Scientist: The residue that catches my eye is an arginine at the end of a helical run of positive side chains, on a target annotated as a reverse transcriptase. The binder is an antibody Fv.

The target sequence is MTDLGNLSYFLGMEFTHTSAGLLMHQSKYAKELLKRFNMSSCNPVSNQVETNLKLTCDEDGESVDATKFKQIVGSLRFLCNTRPDLIFGLGLVSRFMCNPKKSHMLAAKRLLRYVQGTTDYGVLFPTKSQKS

The starting design is VH: QVQLQQSDAELVKPGASVKISCKASGYTFTHHNMHWAKQKPEQGLEWIGYIILIYGPAKYNEKFKGKATLTADKSSSTAYMQLNSLTSEDSAVYFCKRDDRAHWGQGTTLTVSS VL: DIQMTQSPASLSVSVGETVTITCRASENVDDELAWYQQKQGKSPQLLVYAGDILQDGVPSRFSGSGSGTQYSLKINSLQSEDFGSYYCQHSYSEPETFGGGTRLEIK

A model of the two together, with the target as the first chain:
Amino acid sequence: MTDLGNLSYFLGMEFTHTSAGLLMHQSKYAKELLKRFNMSSCNPVSNQVETNLKLTCDEDGESVDATKFKQIVGSLRFLCNTRPDLIFGLGLVSRFMCNPKKSHMLAAKRLLRYVQGTTDYGVLFPTKSQKS
Amino acid sequence: QVQLQQSDAELVKPGASVKISCKASGYTFTHHNMHWAKQKPEQGLEWIGYIILIYGPAKYNEKFKGKATLTADKSSSTAYMQLNSLTSEDSAVYFCKRDDRAHWGQGTTLTVSS
Amino acid sequence: DIQMTQSPASLSVSVGETVTITCRASENVDDELAWYQQKQGKSPQLLVYAGDILQDGVPSRFSGSGSGTQYSLKINSLQSEDFGSYYCQHSYSEPETFGGGTRLEIK
């Protein structure tokens, strides 16, 4: 992990002025992430988690490439710095890092499809007063 | 349980337009994309396109751009497909289909006849 | 566009036989593949999604397999209610093309 010490990764942070304030986002990183996992052309989805999904250990399920699964999860975790909306969905899949099954990989890829439809999302710093 | 209820069969003249409805129930309408497909007699299924209900944009198979227009009314949980400038080639059964473990409407038969 | 080549186009078999229907994609569809059954005059019904996951309520005599560009639907011990048409469809990218279909008929 090259947290604060990896400034080249911090260079993916973008700032866009809007009428509502300053948007901090990672649109370029999100698009590169999707390209890395061959999902640049994927069909986006409307919701991070399939309706009524209950992820289990899936003991009888087909095992998948754990390295790829960890890479997807790690890349999405990095995106959470500007995408707090992803925290819940990512939290659900992160529990299966040790021995991921096909059901877990499908859920992780769904998060990527949601990102594909939302690459311009970010954190807004409003120009108006903040309420506490 | 998920249900997709489509509008009744249509008999229309060439050059007209038609609007087929697909009313959804049993799930949160905006959590899923709505797809449409065409099936001519003794032919296979063709994917027309889909609408992303949380954002509102529609995406189309290039073959159907200009022919089909996909819309939705979130307040009534109803998706619509309008077909313009109808010809006999548009005579088919049209289905709506929800994404994520697809659920299909019952189909709407369109007959274009002079 | 990803082409979906489905074979055979038709198959005449008896109750109790085992059949296999194949679907070949022109490009990798990464397990984003579904199988549907369509009875005469009815809408399609989902059998298998993600290449090999059986939809809830579908009899266990149905199974999907394959990966990448090559997928199969297998029906063990055919029942009389299994006759009809079968279609594959990918959902990997736009357009989400269907296979040409397989008509399964009673011998």

Colleague: That is the target's R113, which follows K102, K109 and R110. Numbering runs sequentially along each chain; I label antibody residues heavy or light, and unlabelled ones are the target's. All structures and binding effects here are model predictions, so experiments might show something different.

Scientist: The first mutant changes light D to G at position 31, D to F at 52 and I to M at 53. How does it fare?

Colleague: It is computed to be unfavorable. In the starting template, both aspartates form salt bridges with K102, while light I53 grazes L106. The mutant has no reliable pose, but stripping the acids from around that lysine is a plausible cause.

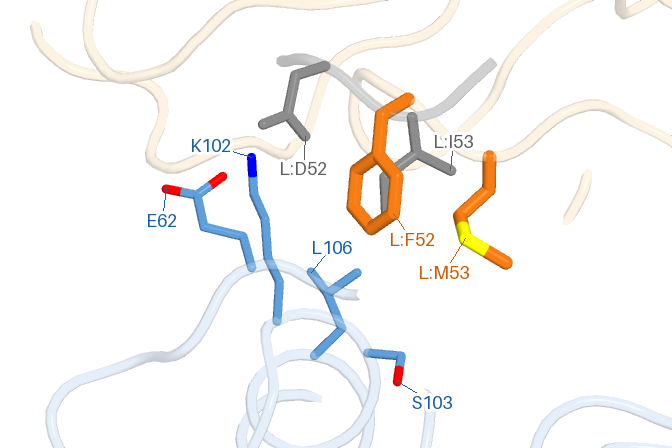
Light D to F at 52 and I to M at 53 near E62, K102 and L106, with old side chains gray, new ones orange and target residues blue. Throughout, dashed lines are the polar contacts of just the one model drawn; some don't hold up in repeat predictions, and the text doesn't count them.

Scientist: What about heavy Y to F at position 50 with light D to S at 52?

Colleague: The computed effect is neutral, so the template stays. Light D52 pairs with K102 but sits close to the like charge of E62; serine hydrogen-bonds to both. Heavy F50 rests against N43, which the tyrosine only brushes. These rearrangements bring no net gain.

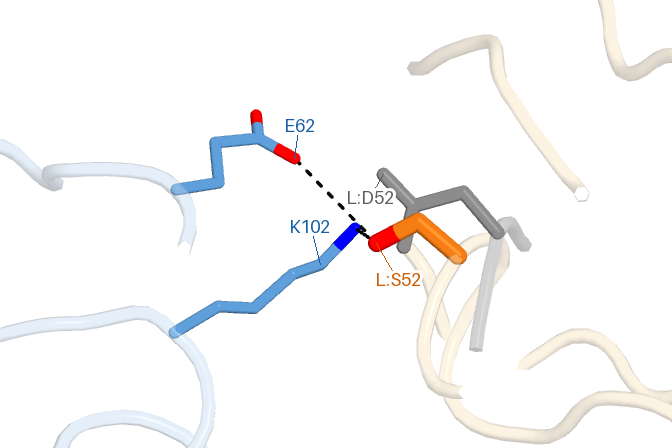
Light D to S at 52, with E62 and K102.

Scientist: And light D to S at 52 with light S to G at 91?

Colleague: That pair is computed to be favorable and becomes the template. Light S52 hydrogen-bonds to K102 without putting a negative charge beside E62. Light G91 keeps the backbone hydrogen bond to R113, and light E32 now lies against that arginine. Since the serine also appears in a neutral mutant, I can't credit it alone.

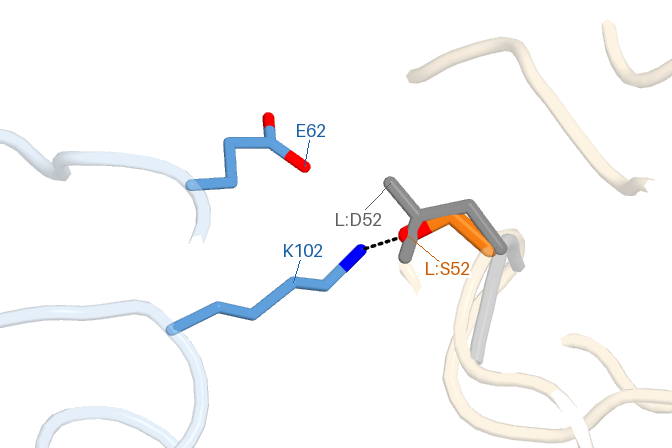
Light D to S at 52 beside E62 and K102.

Scientist: Suppose we change heavy Y to F at 55, light A to V at 50 and light Y to F at 92.

Colleague: The result is computed to be strongly unfavorable, with no trustworthy pose. In the template, heavy Y55 lies against T118 and Y121, light A50 against L106, and light Y92 hydrogen-bonds to the N38 backbone. Losing hydroxyls or crowding L106 could each contribute.

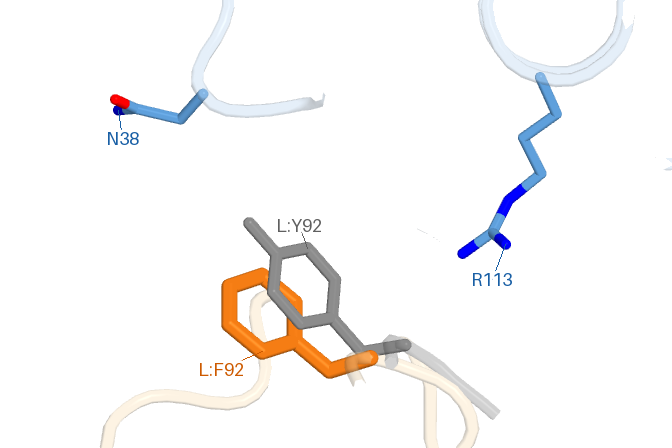
Light Y to F at 92, laid onto the template's pose, with N38 and R113.

Scientist: How about heavy I to R at 52, heavy R to G at 101 and light E to I at 94?

Colleague: Together they are computed to be unfavorable. Heavy R52 reaches P44 and the G117 backbone, and light I94 keeps a backbone bond to N43. But heavy position 101 loses its salt bridge to E50, and neighboring heavy D100 loses its own to R110. Those losses in CDR-H3 probably outweigh the gains.

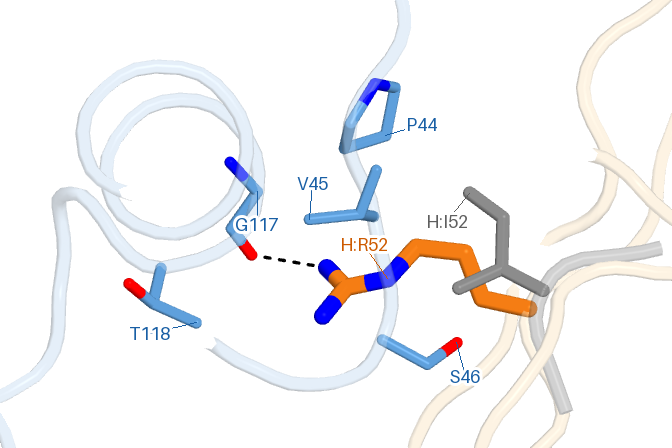
Heavy I to R at 52, with P44, S46 and G117.

Scientist: Next, heavy H to Q at 31, heavy D to W at 100 and light A to Q at 50?

Colleague: This mutant is computed to be highly unfavorable, and its placement is uncertain. The template's heavy H31 touches N47, and heavy D100 pairs with R110. Tryptophan cannot supply that charge, and glutamine may be too long for light A50's place against L106.

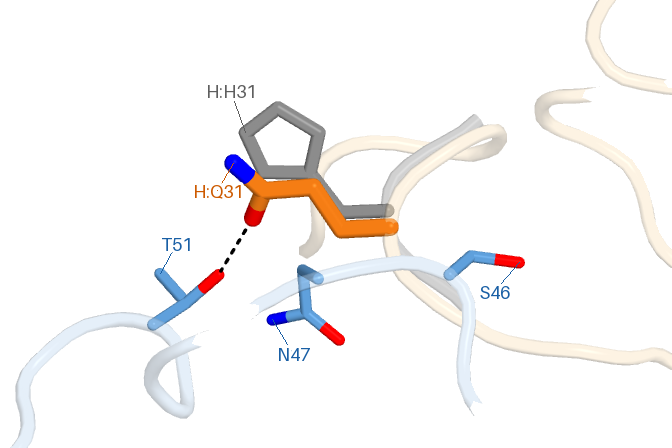
Heavy H to Q at 31, with S46, N47 and T51.

Scientist: What do light I to Q at 53 and light S to N at 93 do?

Colleague: They are computed to be very unfavorable, leaving no dependable pose. Light I53 leans on K102 in the template, while light S93 just skims S41 and N43. Such modest contacts don't explain so large a drop.

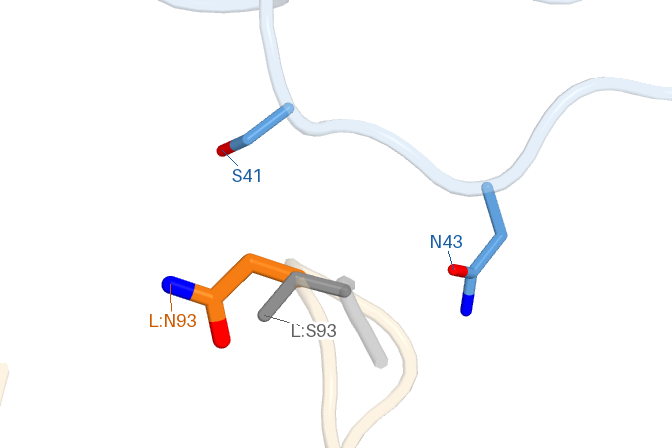
Light S to N at 93, with S41 and N43.

Scientist: And heavy N to H at 33 with light D to A at 31?

Colleague: That combination is computed to be strongly unfavorable, and the complex can't be placed with confidence. Heavy N33 hydrogen-bonds to S46 and the P44 backbone, a geometry a histidine ring may not match. Alanine also removes light D31's salt bridge to K102. Either could be responsible.

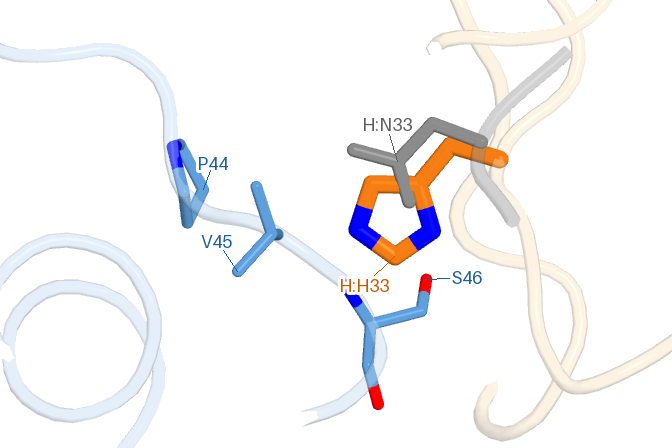
Heavy N to H at 33, laid onto the template's pose, with P44, V45 and S46.

Scientist: What happens with heavy Y to F at 50 and light G to R at 91?

Colleague: It is computed to be neutral, and the template stands. Heavy F50 sits more closely against N43 and P44 than the tyrosine does. Light R91 keeps the bond to R113, which uses the main chain and so can survive very different side chains.

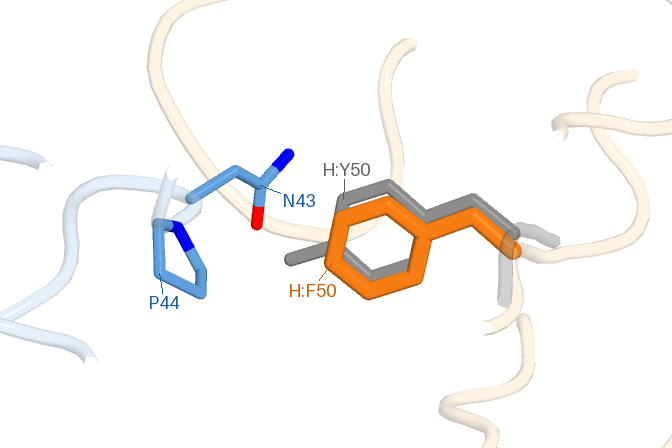
Heavy Y to F at 50, with N43 and P44.

Scientist: Take heavy Y to R at 50, light A to V at 50 and light G to Y at 91.

Colleague: Those are computed to be unfavorable. Heavy R50 meets P44, light V50 touches K102 as well as L106, and light D30 and light E32 gain salt bridges to K68 and K109, respectively. However, light Y92 loses its backbone bond to N43, and light E32 no longer lies against R113. The contacts give no clear reason for the decline.

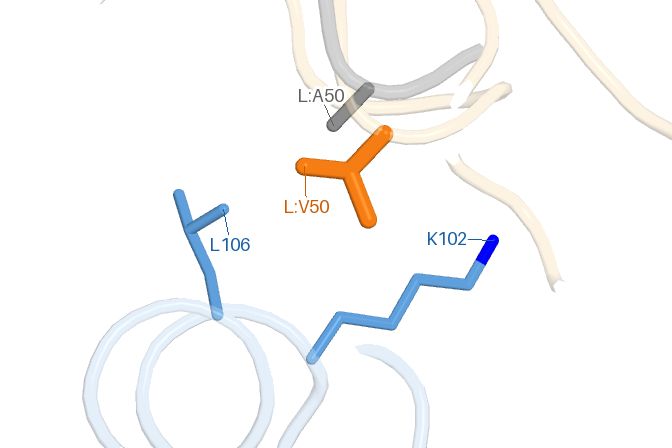
Light A to V at 50, with K102 and L106.

Scientist: What about light D to E at 30, A to W at 50 and S to K at 52?

Colleague: The trio is computed to be markedly unfavorable, with no credible pose. Glutamate retains the charge that light D30 offers K109, though with a longer reach. More suspect are a bulky ring where alanine meets L106, and a lysine beside K102 where serine made a hydrogen bond.

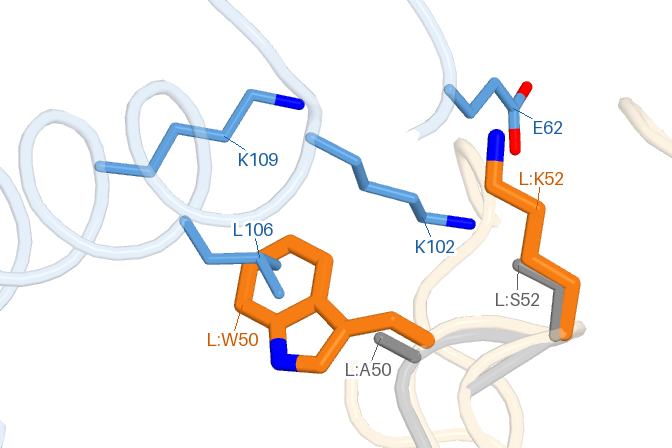
Light A to W at 50 and S to K at 52, laid onto the template's pose, with E62, K102, L106 and K109.

Scientist: And light G to D at 91 with light S to I at 93?

Colleague: This one is computed to be favorable, and both changes enter the template. Light D91 keeps the backbone bond to R113 and brings a negative charge to a positive patch. Light I93 settles against S41, which serine only grazes. Elsewhere, light D30 gains a bridge to K68, while heavy I54 leaves S46. Either change may be the useful one.

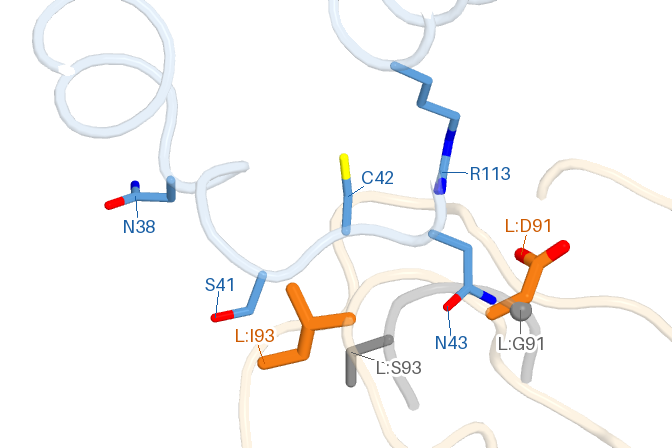
Light G to D at 91 and S to I at 93, with S41, N43 and R113.

Scientist: How do heavy R to I at 101, light A to V at 50 and light Y to W at 92 compare?

Colleague: They are computed to be unfavorable. Heavy I101 still touches E50 but cannot form the salt bridge. Light V50 keeps L106 yet loses the backbone bond to K102. Light W92 covers N38 and M39, giving up tyrosine's bonds to N38 and R113. The lost polar contacts may be the cost, though I can't apportion it.

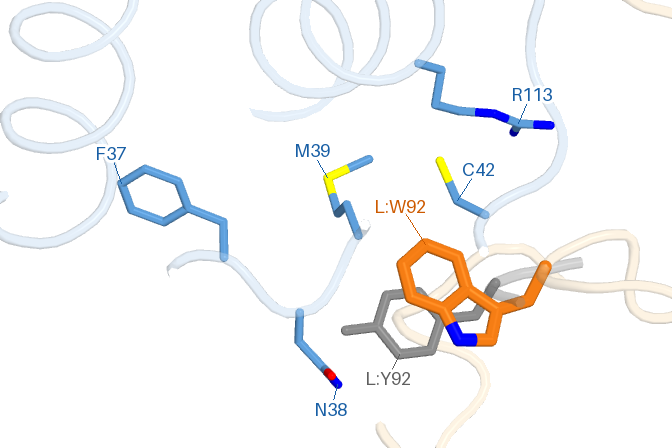
Light Y to W at 92, with N38, M39 and R113.

Scientist: What of light D to Y at 31 and light Y to A at 92?

Colleague: The pairing is computed to be unfavorable. Light Y31 hydrogen-bonds to E62 and stays against K102, but without a salt bridge. Light A92 is too short to cover N38. Light D91 gains a bridge to R113, apparently not enough to compensate.

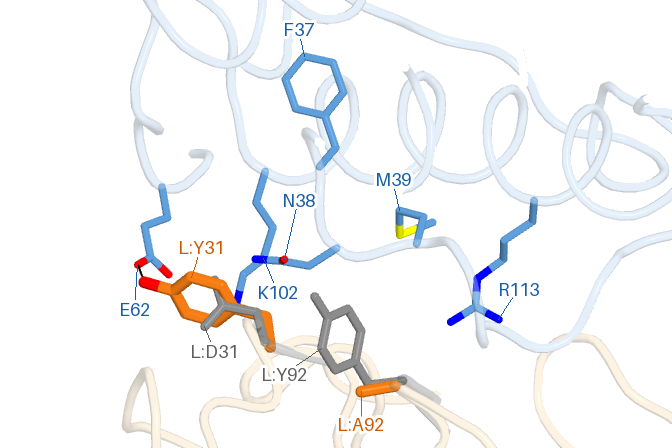
Light D to Y at 31 and Y to A at 92, with N38, E62, K102 and R113.

Scientist: Suppose it's just heavy R to G at 101 and light E to I at 94.

Colleague: That is computed to be unfavorable too. Glycine leaves E50 without its arginine partner, and light I94 loses glutamate's backbone bond to S41 and most of its contact with N43. Both may matter, since isoleucine here only ever appears alongside the glycine.

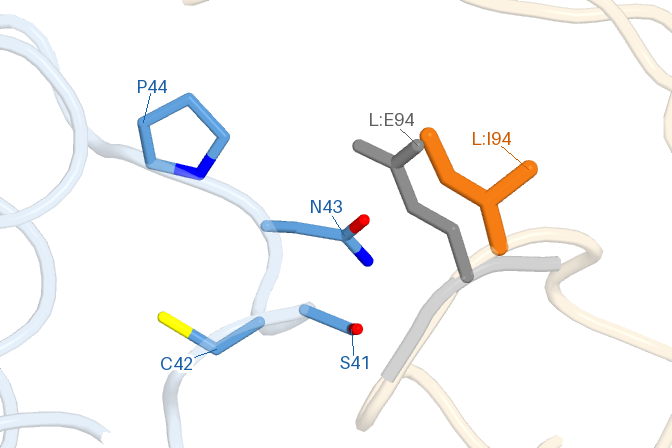
Light E to I at 94, with S41, C42 and N43.

Scientist: And light Y to W at 92, I to L at 93 and E to N at 94?

Colleague: The set is computed to be favorable and becomes the template. Light W92 trades tyrosine's hydrogen bonds for broad contact with N38, M39 and K109. Light L93 reaches C42 as well as S41. Light N94 retains the S41 backbone bond and adds a hydrogen bond to N43. CDR-L3 seems to fit this loop better as a whole; the same tryptophan appears in an unfavorable mutant, so context probably matters.

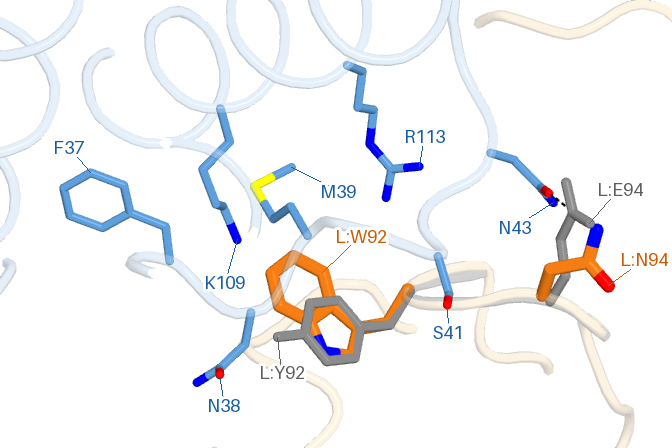
Light Y to W at 92 and E to N at 94, with N38, M39, S41, N43 and K109.

Scientist: What about light A to W at 50 with light E to S at 96?

Colleague: It is computed to be severely unfavorable, and no convincing pose emerges. Tryptophan may not fit where light A50 meets K102 and L106, and serine is probably too short to reproduce light E96's hydrogen bond to N43.

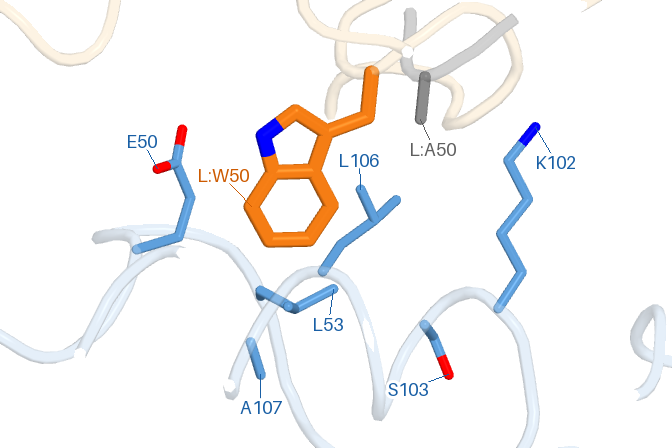
Light A to W at 50, with K102, S103 and L106.

Scientist: So which design comes out best?

Colleague: The current template, carrying light S52, D91, W92, L93 and N94 with the heavy chain unchanged. It is computed to be far more favorable than the start, though its predicted interface is only moderately confident.

Its sequence is VH: QVQLQQSDAELVKPGASVKISCKASGYTFTHHNMHWAKQKPEQGLEWIGYIILIYGPAKYNEKFKGKATLTADKSSSTAYMQLNSLTSEDSAVYFCKRDDRAHWGQGTTLTVSS VL: DIQMTQSPASLSVSVGETVTITCRASENVDDELAWYQQKQGKSPQLLVYAGSILQDGVPSRFSGSGSGTQYSLKINSLQSEDFGSYYCQHDWLNPETFGGGTRLEIK

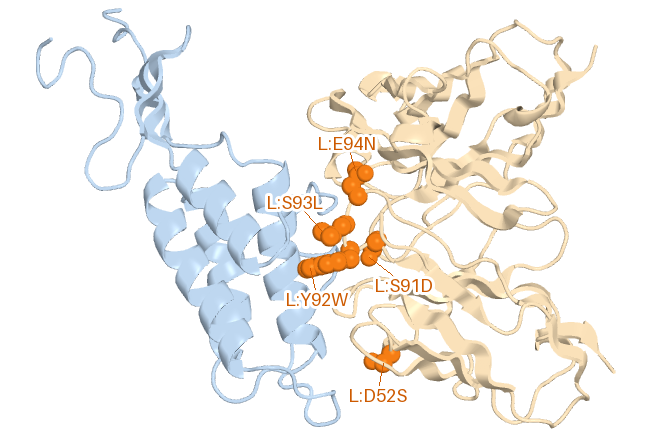
The final complex, with the target pale blue, the binder pale orange and side chains that differ from the start as orange spheres.

Scientist: What does this target want from a binder?

Colleague: The predictions favor acids facing its positive side chains: light D30 at K68 and K109, light D31 at K102, light E32 at K109 and R113, light D91 at R113, and heavy D100 at R110. E50 suits a positive partner, heavy R101, while small, neutral light S52 bonds to both E62 and K102.

Along the stretch from N38 to S46, they favor a large aromatic at light 92, an aliphatic side chain at light 93, and hydrogen-bonding groups at light 94, light 96 and heavy 33. Heavy Y55 adds contact with Y121.

They argue against enlarging light A50 or removing the charge from light D31 or heavy R101, since every such mutant is computed to be unfavorable. Those changes always come with others, so each warning remains an inference.